Nanobody design against a Carboxydocella nucleotidyltransferase domain protein

The target is a polymerase beta nucleotidyltransferase domain-containing protein from Carboxydocella, possibly a single domain of it: MSKESIYSLEDIKNKLEPIFRKFGLKRAAVFGSYARKEASMSSDVDLLVLLDDTFELEKYLKFEAAVKRALKKNVDILEYRCINPVMRDDILKEAIEIYGNKRQENTPGNS

The starting binder is a 113-residue nanobody: QVQLQESGGGLVQAGGSLRLSCAASGNTSRLLVMGWYRQAPGKEREFVAAILVNGNTNYADSVKGRFTISRDNAKNTVYLQMNSLKPEDTAVYYCASLTHDYWGQGTQVTVSS

Here is the predicted structure of the unmutated complex.
């Protein structure tokens, strides 16, 4: 397998959590083939995020670039507020939360 | 994988108003940052306005206070309300996804004096 092979969800969480904290994300989840445990070597990582109110165009572009650099893979980033209504229930049903800013704000050891 | 379709362009007298719409279809969940660009004859395409999914907006100085960008996430549609139009606003207006280079075909806005 190449170094761009199939990540575990824990791998994804560990690689992205510092970025989510740095950029002030409220929540993040993985969906799609990684959440269904059907990912192949060519699968994109499907990421569902909730951005806080400080995000504007420049900050979002920096966030997206940081995520793609950390995973060294194509990443499809969706936001909770713009999920296509046709697919919303399916995406939310399969999504596995990997970050929760409200609930993980007091995680020990994080400074 | 995303198609963007603009509508609402046309001919209007100076001081008038138009509302442009941009309907997105396909894999629209990637449309976190949407915006409008315009291109007048013989000029480079220029930024007009952008809206992020959280509602935060950015405007070019030339349109600030006259144009309002908004979005309806349930309909996958972005709007540009253009008020107090000037002849200088005459251009083809393009809807775009600012992060992944999806572009519409453009809609003509012509402002007569």
């Amino acid at each position: 397998m190449s170094k761009e092979s199939i990540y575990s969800l824990e791998d994804i969480k560990n690689k992205l959590e510092p970025i989510f904290r740095k950029f002030g994300l409220k929540r993040a989840a993985v969906f799609g083939s990684y959440a269904r445990k059907e990912a192949s070597m060519s699968s994109d990582v499907d990421l569902l995020v909730l951005l806080d109110d400080t995000f504007e165009l420049e900050k979002y572009l920096k966030f997206e670039a940081a995520v793609k650099r950390a995973l060294k893979k194509n990443v499809d980033i969706l936001e909770y507020r713009c999920i296509n209504p046709v697919m919303r229930d399916d995406i939310l049903k399969e999504a596995i939360e990997i970050y929760g800013n409200k609930r993980q704000e007091n995680t020990p050891g994080n400074s | 994988q995303v198609q963007l379709q603009e509508s609402g362009g046309g001919l209007v007298q100076a001081g008038g108003s138009l509302r442009l719409s941009c309907a997105a279809s396909g894999n629209t969940s990637r449309l976190l940052v949407m915006g409008w660009y315009r291109q007048a004859p013989g000029k480079e395409r220029e930024f007009v306005a952008a809206i992020l999914v959280n509602g935060n907006t950015n405007y070019a100085d030339s349109v600030k206070g006259r144009f309002t960008i908004s979005r309806d996430n349930a309909k996958n549609t972005v709007y540009l309300q253009m008020n107090s139009l000037k002849p200088e606003d005459t251009a083809v207006y393009y809807c775009a996804s600012l992060t992944h280079d999806y572009w519409g075909q453009g809609t003509q806005v012509t402002v007569s004096s």

The site spans the target's helical residues Leu57, Tyr60, Leu61 and Glu64, the strand from Asp76 to Glu79, and loop residues within Leu51 to Glu56 and Arg81 to Asn84. At the start, the binder's CDR1 lies along the strand and Tyr60, CDR2 meets the loops, and CDR3 touches the helix. Numbering is sequential along each chain and follows no antibody scheme. All structures and effects here come from computation, not experiment. Each variant is made from the working design, the best so far, and compared with it.

When it comes to replacing the binder's Arg30 with Lys in CDR1, predicted binding gets better. Arg30 both packs against the target's Asp76 and forms a salt bridge with it. Lysine keeps the positive charge and the bridge but gives up the packing, and the binder's Leu32 loses touch with the target's Ile77 and Leu78. These contacts do not explain the gain. Lys30 enters the working design.

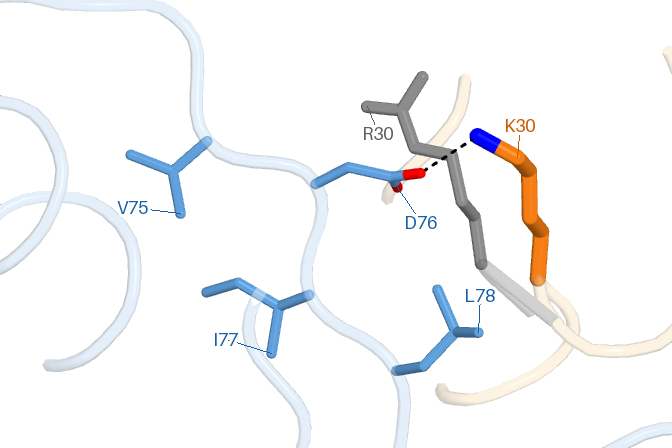
Arg30 to Lys near the target's Asp76, Ile77 and Leu78, with the old side chain gray, the new one orange and target residues blue. Only one of the repeated predictions is pictured each time, with dashes for its possible hydrogen bonds; some don't hold up in repeat predictions, and the text doesn't count them.

The binder is next altered in CDR2 by Asn54 to Tyr, Asn56 to Gly and Thr57 to Ala. Its modelled grip loosens. Asn54 hydrogen-bonds to the target's backbone at Asp52 and Phe55, and Asn56 at Asp53 and Phe55. Tyr54 instead leans on the target's Arg81, Gly56 only grazes the loop, and binder position 57 makes no lasting contact either way. The binder's Val53 also loses the target's Glu79 and Arg81. CDR1 gains some packing, apparently too little to repay these losses.

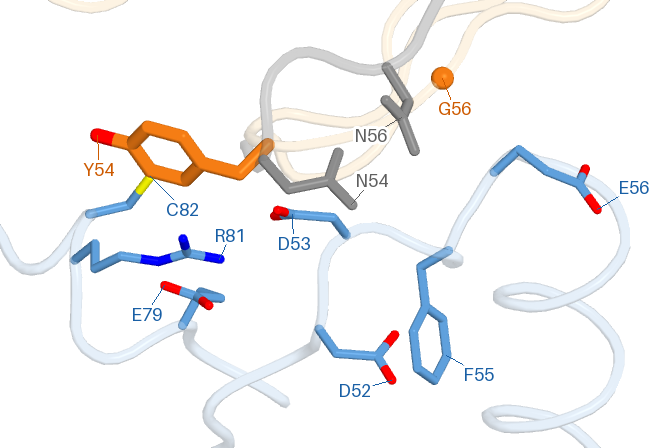
Asn54 to Tyr and Asn56 to Gly, with the target's Asp52, Asp53, Phe55 and Arg81.

Under Asn54 to Tyr alone, predicted binding is far worse, and the binder has no reliable placement on the target. The ring cannot reproduce the amide's hydrogen bonds to the target's Asp52 and Phe55, and may be hard to accommodate among its present neighbours.

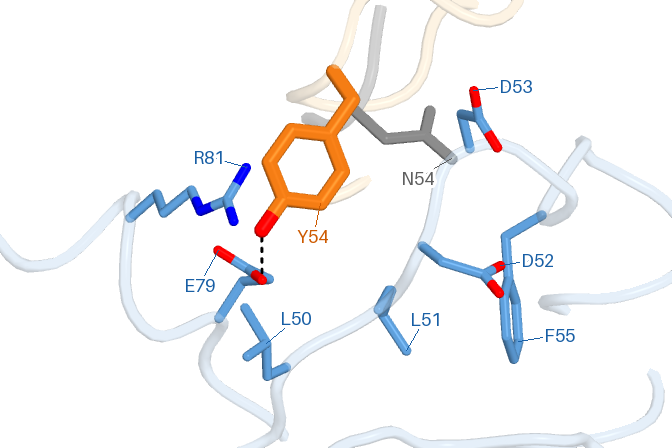
Asn54 to Tyr beside the target's Asp52, Phe55, Glu79 and Arg81.

The binder with only Asn56 to Gly should bind far less avidly than the working design. Glycine has no side chain to bond with the target's Asp53 and Phe55 backbone or rest on Glu56, and no convincing complex emerges. In this version of CDR2, each asparagine appears to be an anchor.

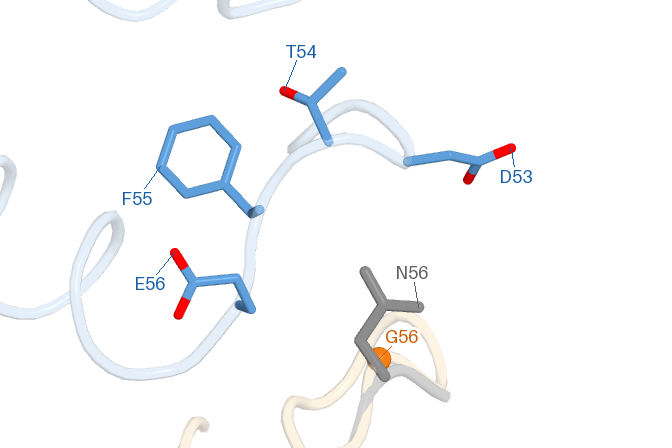
Asn56 to Gly beside the target's Asp53, Phe55 and Glu56.

With Lys30 to Arg, Val53 to Phe and Asn56 to Arg in the binder, predicted binding gets much worse and the orientation becomes uncertain. Arg30 is compatible with a complex in the starting design, so suspicion falls on CDR2. Phenylalanine may overfill the place Val53 occupies against the target's Glu79, Arg81 and Cys82, and arginine is a long substitute for a short backbone-binding amide.

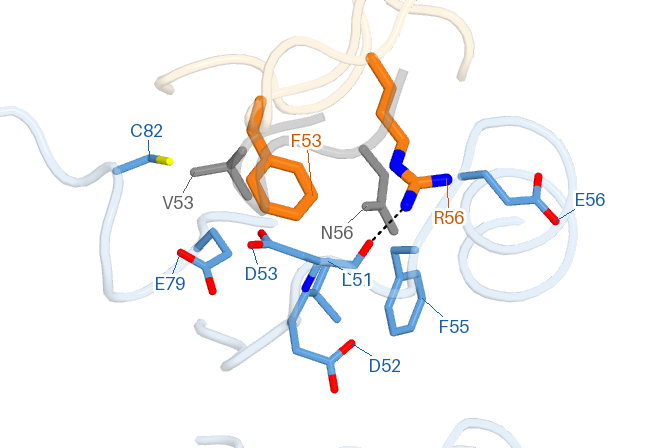
Val53 to Phe and Asn56 to Arg, with the target's Asp53, Phe55, Glu79 and Cys82.

Changing the binder's Thr57 to Ala by itself leaves its computed grip about as it was. Neither residue keeps contact with the target, so this replacement probably contributes little to the earlier loss with Tyr54 and Gly56. The working design retains Thr57.

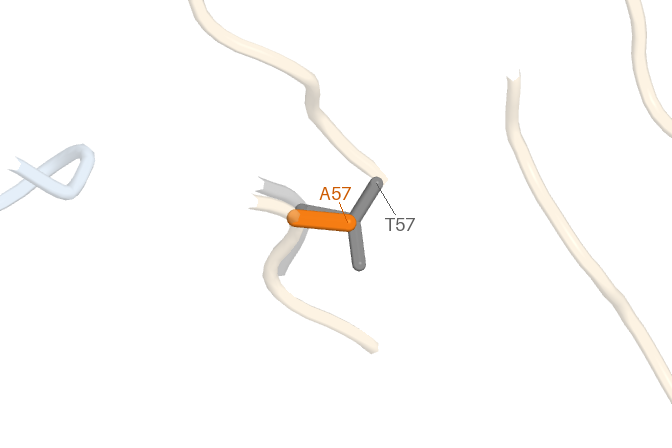
Thr57 to Ala, with no target residue close enough to be drawn.

Under Asn56 to Ser, with Leu98 to Trp and His100 to Tyr in CDR3, binding is expected to be far worse. Serine may be too short for the bonds Asn56 makes to the target's backbone, while tryptophan adds bulk where Leu98 meets the target's Leu57. His100 has no steady contact to lose. Without a dependable structure, the effects cannot be separated.

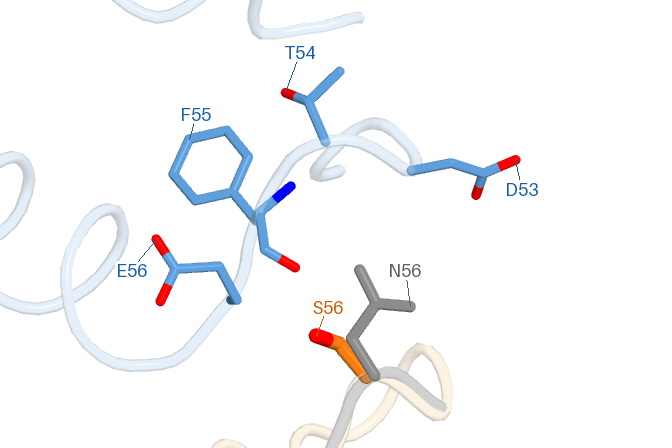
Asn56 to Ser near the target's Asp53, Phe55 and Glu56, with the variant laid onto the earlier design's pose.

A binder carrying Leu31 to His, Leu32 to Ile and Asn54 to Phe should bind much less avidly, and its position is unresolved. Leu31 only brushes the target's Cys82, but Leu32 packs against Tyr60 and Glu79, where isoleucine's earlier branching might fit poorly. Phe54 removes the hydrogen-bonding amide, as Tyr54 does in this same setting, which could be enough to account for the loss.

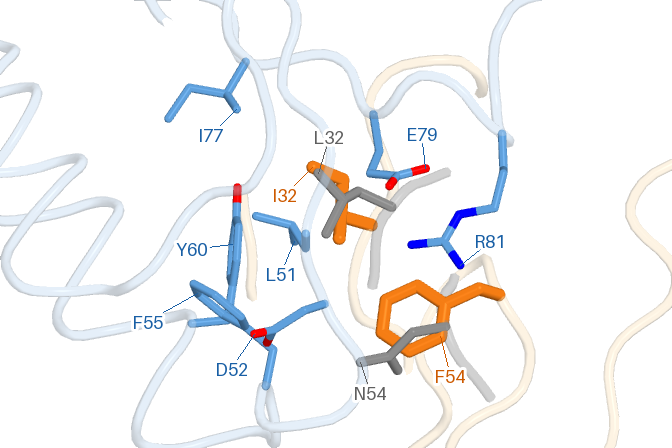
Leu32 to Ile and Asn54 to Phe, with the target's Phe55, Tyr60, Ile77 and Glu79.

As for Val53 to Phe, Asn58 to Gly and Thr99 to Tyr in the binder, predicted binding falls steeply, with no trustworthy complex. Asn58 packs on the target's Leu57 and hydrogen-bonds to its backbone, work a glycine has no side chain for. Tyr99 puts a ring where threonine just reaches the target's Glu64. Phe53 again accompanies a loss, though never in isolation.

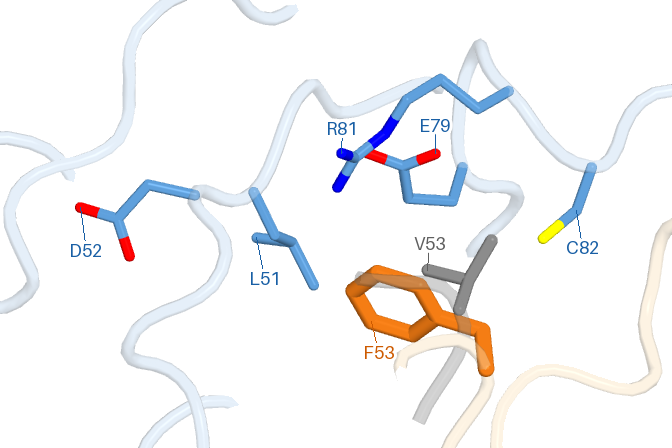
Val53 to Phe near the target's Glu79, Arg81 and Cys82.

The binder is altered by Thr28 to Ile, Ser29 to Asp and Leu98 to Trp. Its predicted hold is greatly weakened, although a complex still forms in the model. Position 28 stays marginal, and Trp98 reaches the target's Leu61 as well as Leu57. Asp29 still touches the target's Leu78 but loses serine's packing on Ile83 and its hydrogen bond to the Asn84 backbone. Trading that bond for a charge beside nonpolar residues is a plausible cause, though untested alone.

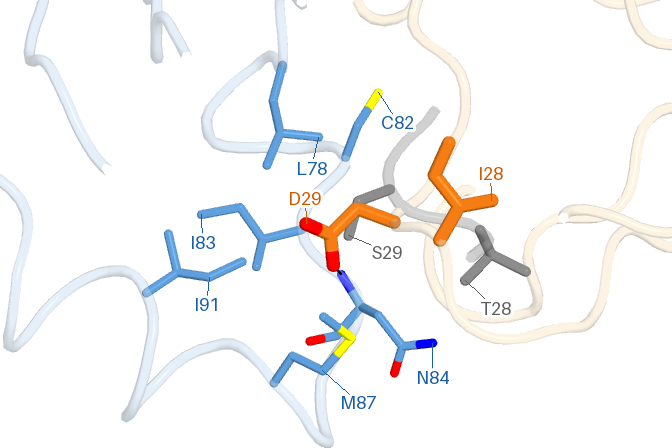
Ser29 to Asp and Thr28 to Ile, with the target's Leu78, Cys82, Ile83 and Asn84.

Under Gly26 to Leu, Leu32 to Phe and Thr99 to Val, computed binding is far worse and the binder finds no settled position. Gly26 and Thr99 sit at the fringe, by the target's Asn84 and Glu64 respectively. Leu32 is more central, so a ring crowding the target's Tyr60 and Glu79 is one possibility. Losing glycine's flexibility in CDR1 is another.

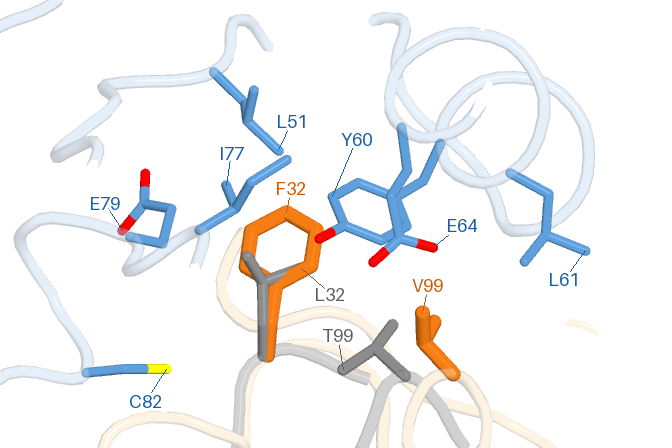
Leu32 to Phe and Thr99 to Val, with the target's Tyr60, Glu64 and Glu79.

The binder with Leu52 to Val, Asn54 to Tyr and Asn56 to Gly should bind far more avidly than the working design. Val52 keeps leucine's contacts with the target's Phe55 and Glu56 and exchanges Leu57 for Tyr60. Tyr54 lies against the target's Glu79 and Arg81, whose long side chains offer a surface for a ring. Gly56 now hydrogen-bonds to the target's Phe55, backbone to backbone. Elsewhere, Lys30 packs on the target's Asp76, Leu32 shifts from Glu79 to Ile77 and Leu78, and Val53 gives up Arg81.

Tyr54 and Gly56 each weaken predicted binding alone, and also together alongside the apparently neutral Ala57. The likely difference is that the smaller Val52 lets CDR2 settle where both are useful, although Val52 is not tested alone. All three replacements enter the working design.

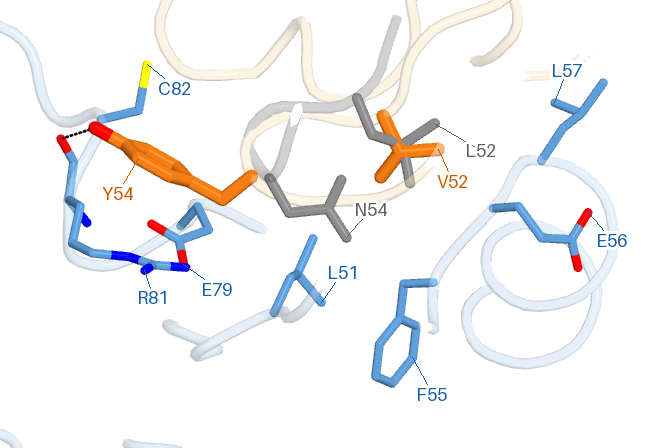
Leu52 to Val and Asn54 to Tyr, with the target's Phe55, Glu56, Glu79 and Arg81.

When it comes to Gly56 to Thr, Asn58 to Ser and Leu98 to Met, predicted binding gets far worse, and the binder's placement is doubtful. A branched side chain may obstruct Gly56's close approach to the target's Phe55. Serine may fall short of Asn58's hydrogen bonds to the target's Glu56 and the Leu57 backbone, while methionine is a milder change to the packing on Leu57.

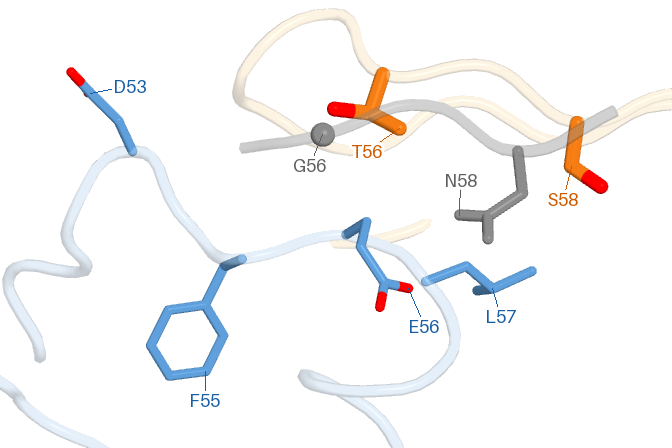
Asn58 to Ser and Gly56 to Thr, with the target's Phe55, Glu56 and Leu57.

Ser29 to His, Val52 to Met and Gly56 to Leu sharply loosen the binder's modelled grip, leaving no credible arrangement. Each enlarges a small residue in direct contact: Ser29 with the target's Leu78 and Asn84, Val52 with Phe55, Glu56 and Tyr60, and Gly56 with the Phe55 backbone. Crowding at any of them could be responsible.

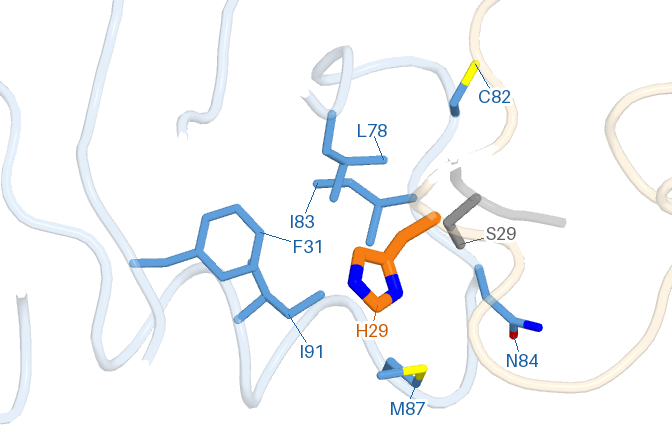
Ser29 to His near the target's Leu78, Ile83 and Asn84.

Under Leu32 to Lys, Ala50 to Ile and Val53 to Tyr, binding is predicted to be much worse, with no well-defined complex. Lysine brings charge to the largely nonpolar patch that Leu32 covers on the target's Tyr60, Ile77 and Leu78. The other replacements add bulk where Ala50 meets the target's Leu57 and Val53 meets Glu79 and Cys82. Their individual costs are unknown.

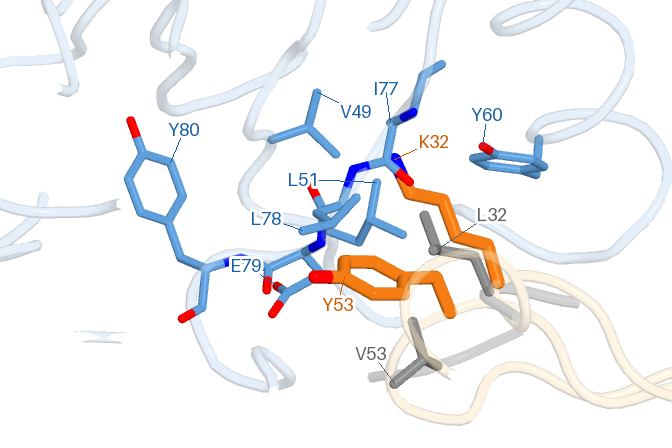
Leu32 to Lys and Val53 to Tyr near the target's Tyr60, Ile77 and Glu79, with the variant laid onto the earlier design's pose.

The binder with just Ala50 to Gly should bind far less avidly. Alanine's methyl group rests on the target's Leu57, and glycine loses that contact. The effect is large for so small a group, suggesting that it fills a snug space or steadies the base of CDR2.

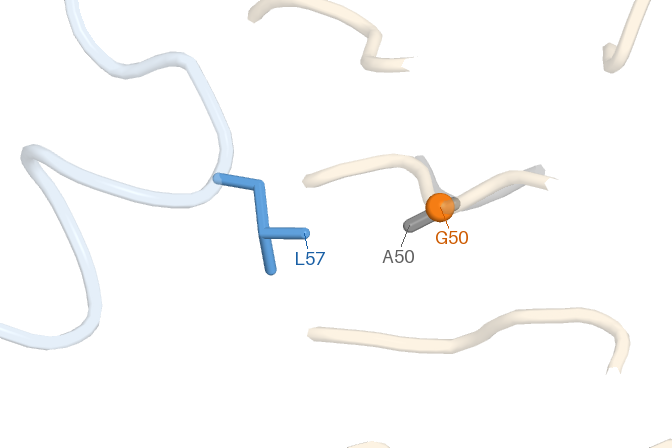
Ala50 to Gly beside the target's Leu57.

With the binder's Tyr54 returned to Asn, predicted binding gets far worse and no reliable complex remains. The ring's packing on the target's Glu79 and Arg81 is given up, and the original amide does not compensate. The preference at this position is thus reversed once Val52 and Gly56 are present.

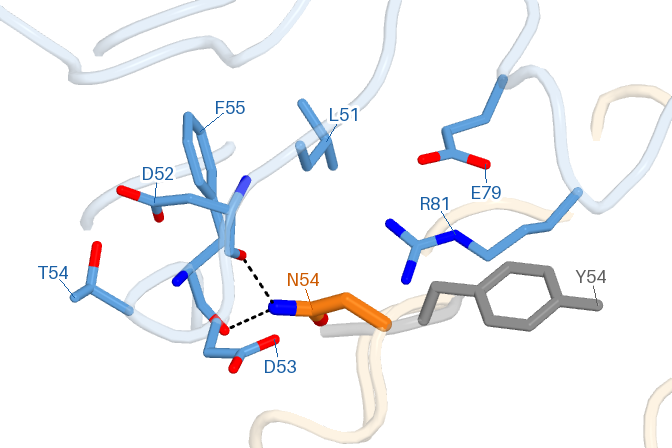
Tyr54 to Asn, with the target's Asp52, Phe55, Glu79 and Arg81.

The best design carries Arg30 to Lys, Leu52 to Val, Asn54 to Tyr and Asn56 to Gly, and is predicted to bind far better than the start, with a confidently modelled interface: QVQLQESGGGLVQAGGSLRLSCAASGNTSKLLVMGWYRQAPGKEREFVAAIVVYGGTNYADSVKGRFTISRDNAKNTVYLQMNSLKPEDTAVYYCASLTHDYWGQGTQVTVSS

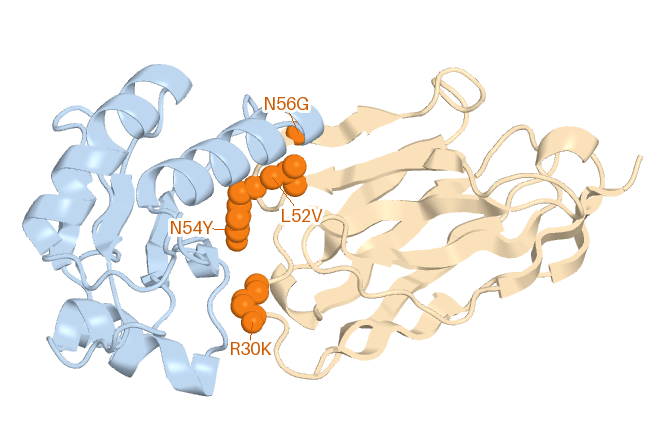
The whole final complex, with the target pale blue, the binder pale orange and the side chains that differ from the start as orange spheres.

For this target, the predictions favor a CDR2 treated as a unit: compact Val52 against the target's Phe55, Glu56 and Tyr60, aromatic Tyr54 on Glu79 and Arg81, and Gly56 at the Phe55 backbone. They favor a small nonpolar Ala50 against the target's Leu57, which the binder's Phe47, Asn58 and Leu98 also surround, and lysine over arginine at binder position 30, facing Asp76.

Less firmly, since these positions change only in groups, they favor keeping the binder's small polar Ser29 by the target's Asn84, aliphatic Leu32 on Tyr60, Ile77 and Leu78, compact Val53 by Glu79 and Cys82, and hydrogen-bonding Asn58 at Glu56 and Leu57. They argue against charge at binder positions 29 and 32, rings at 32 and 53, glycine at 50, and mixing parts of the asparagine-anchored CDR2 with parts of the Val52, Tyr54 and Gly56 arrangement.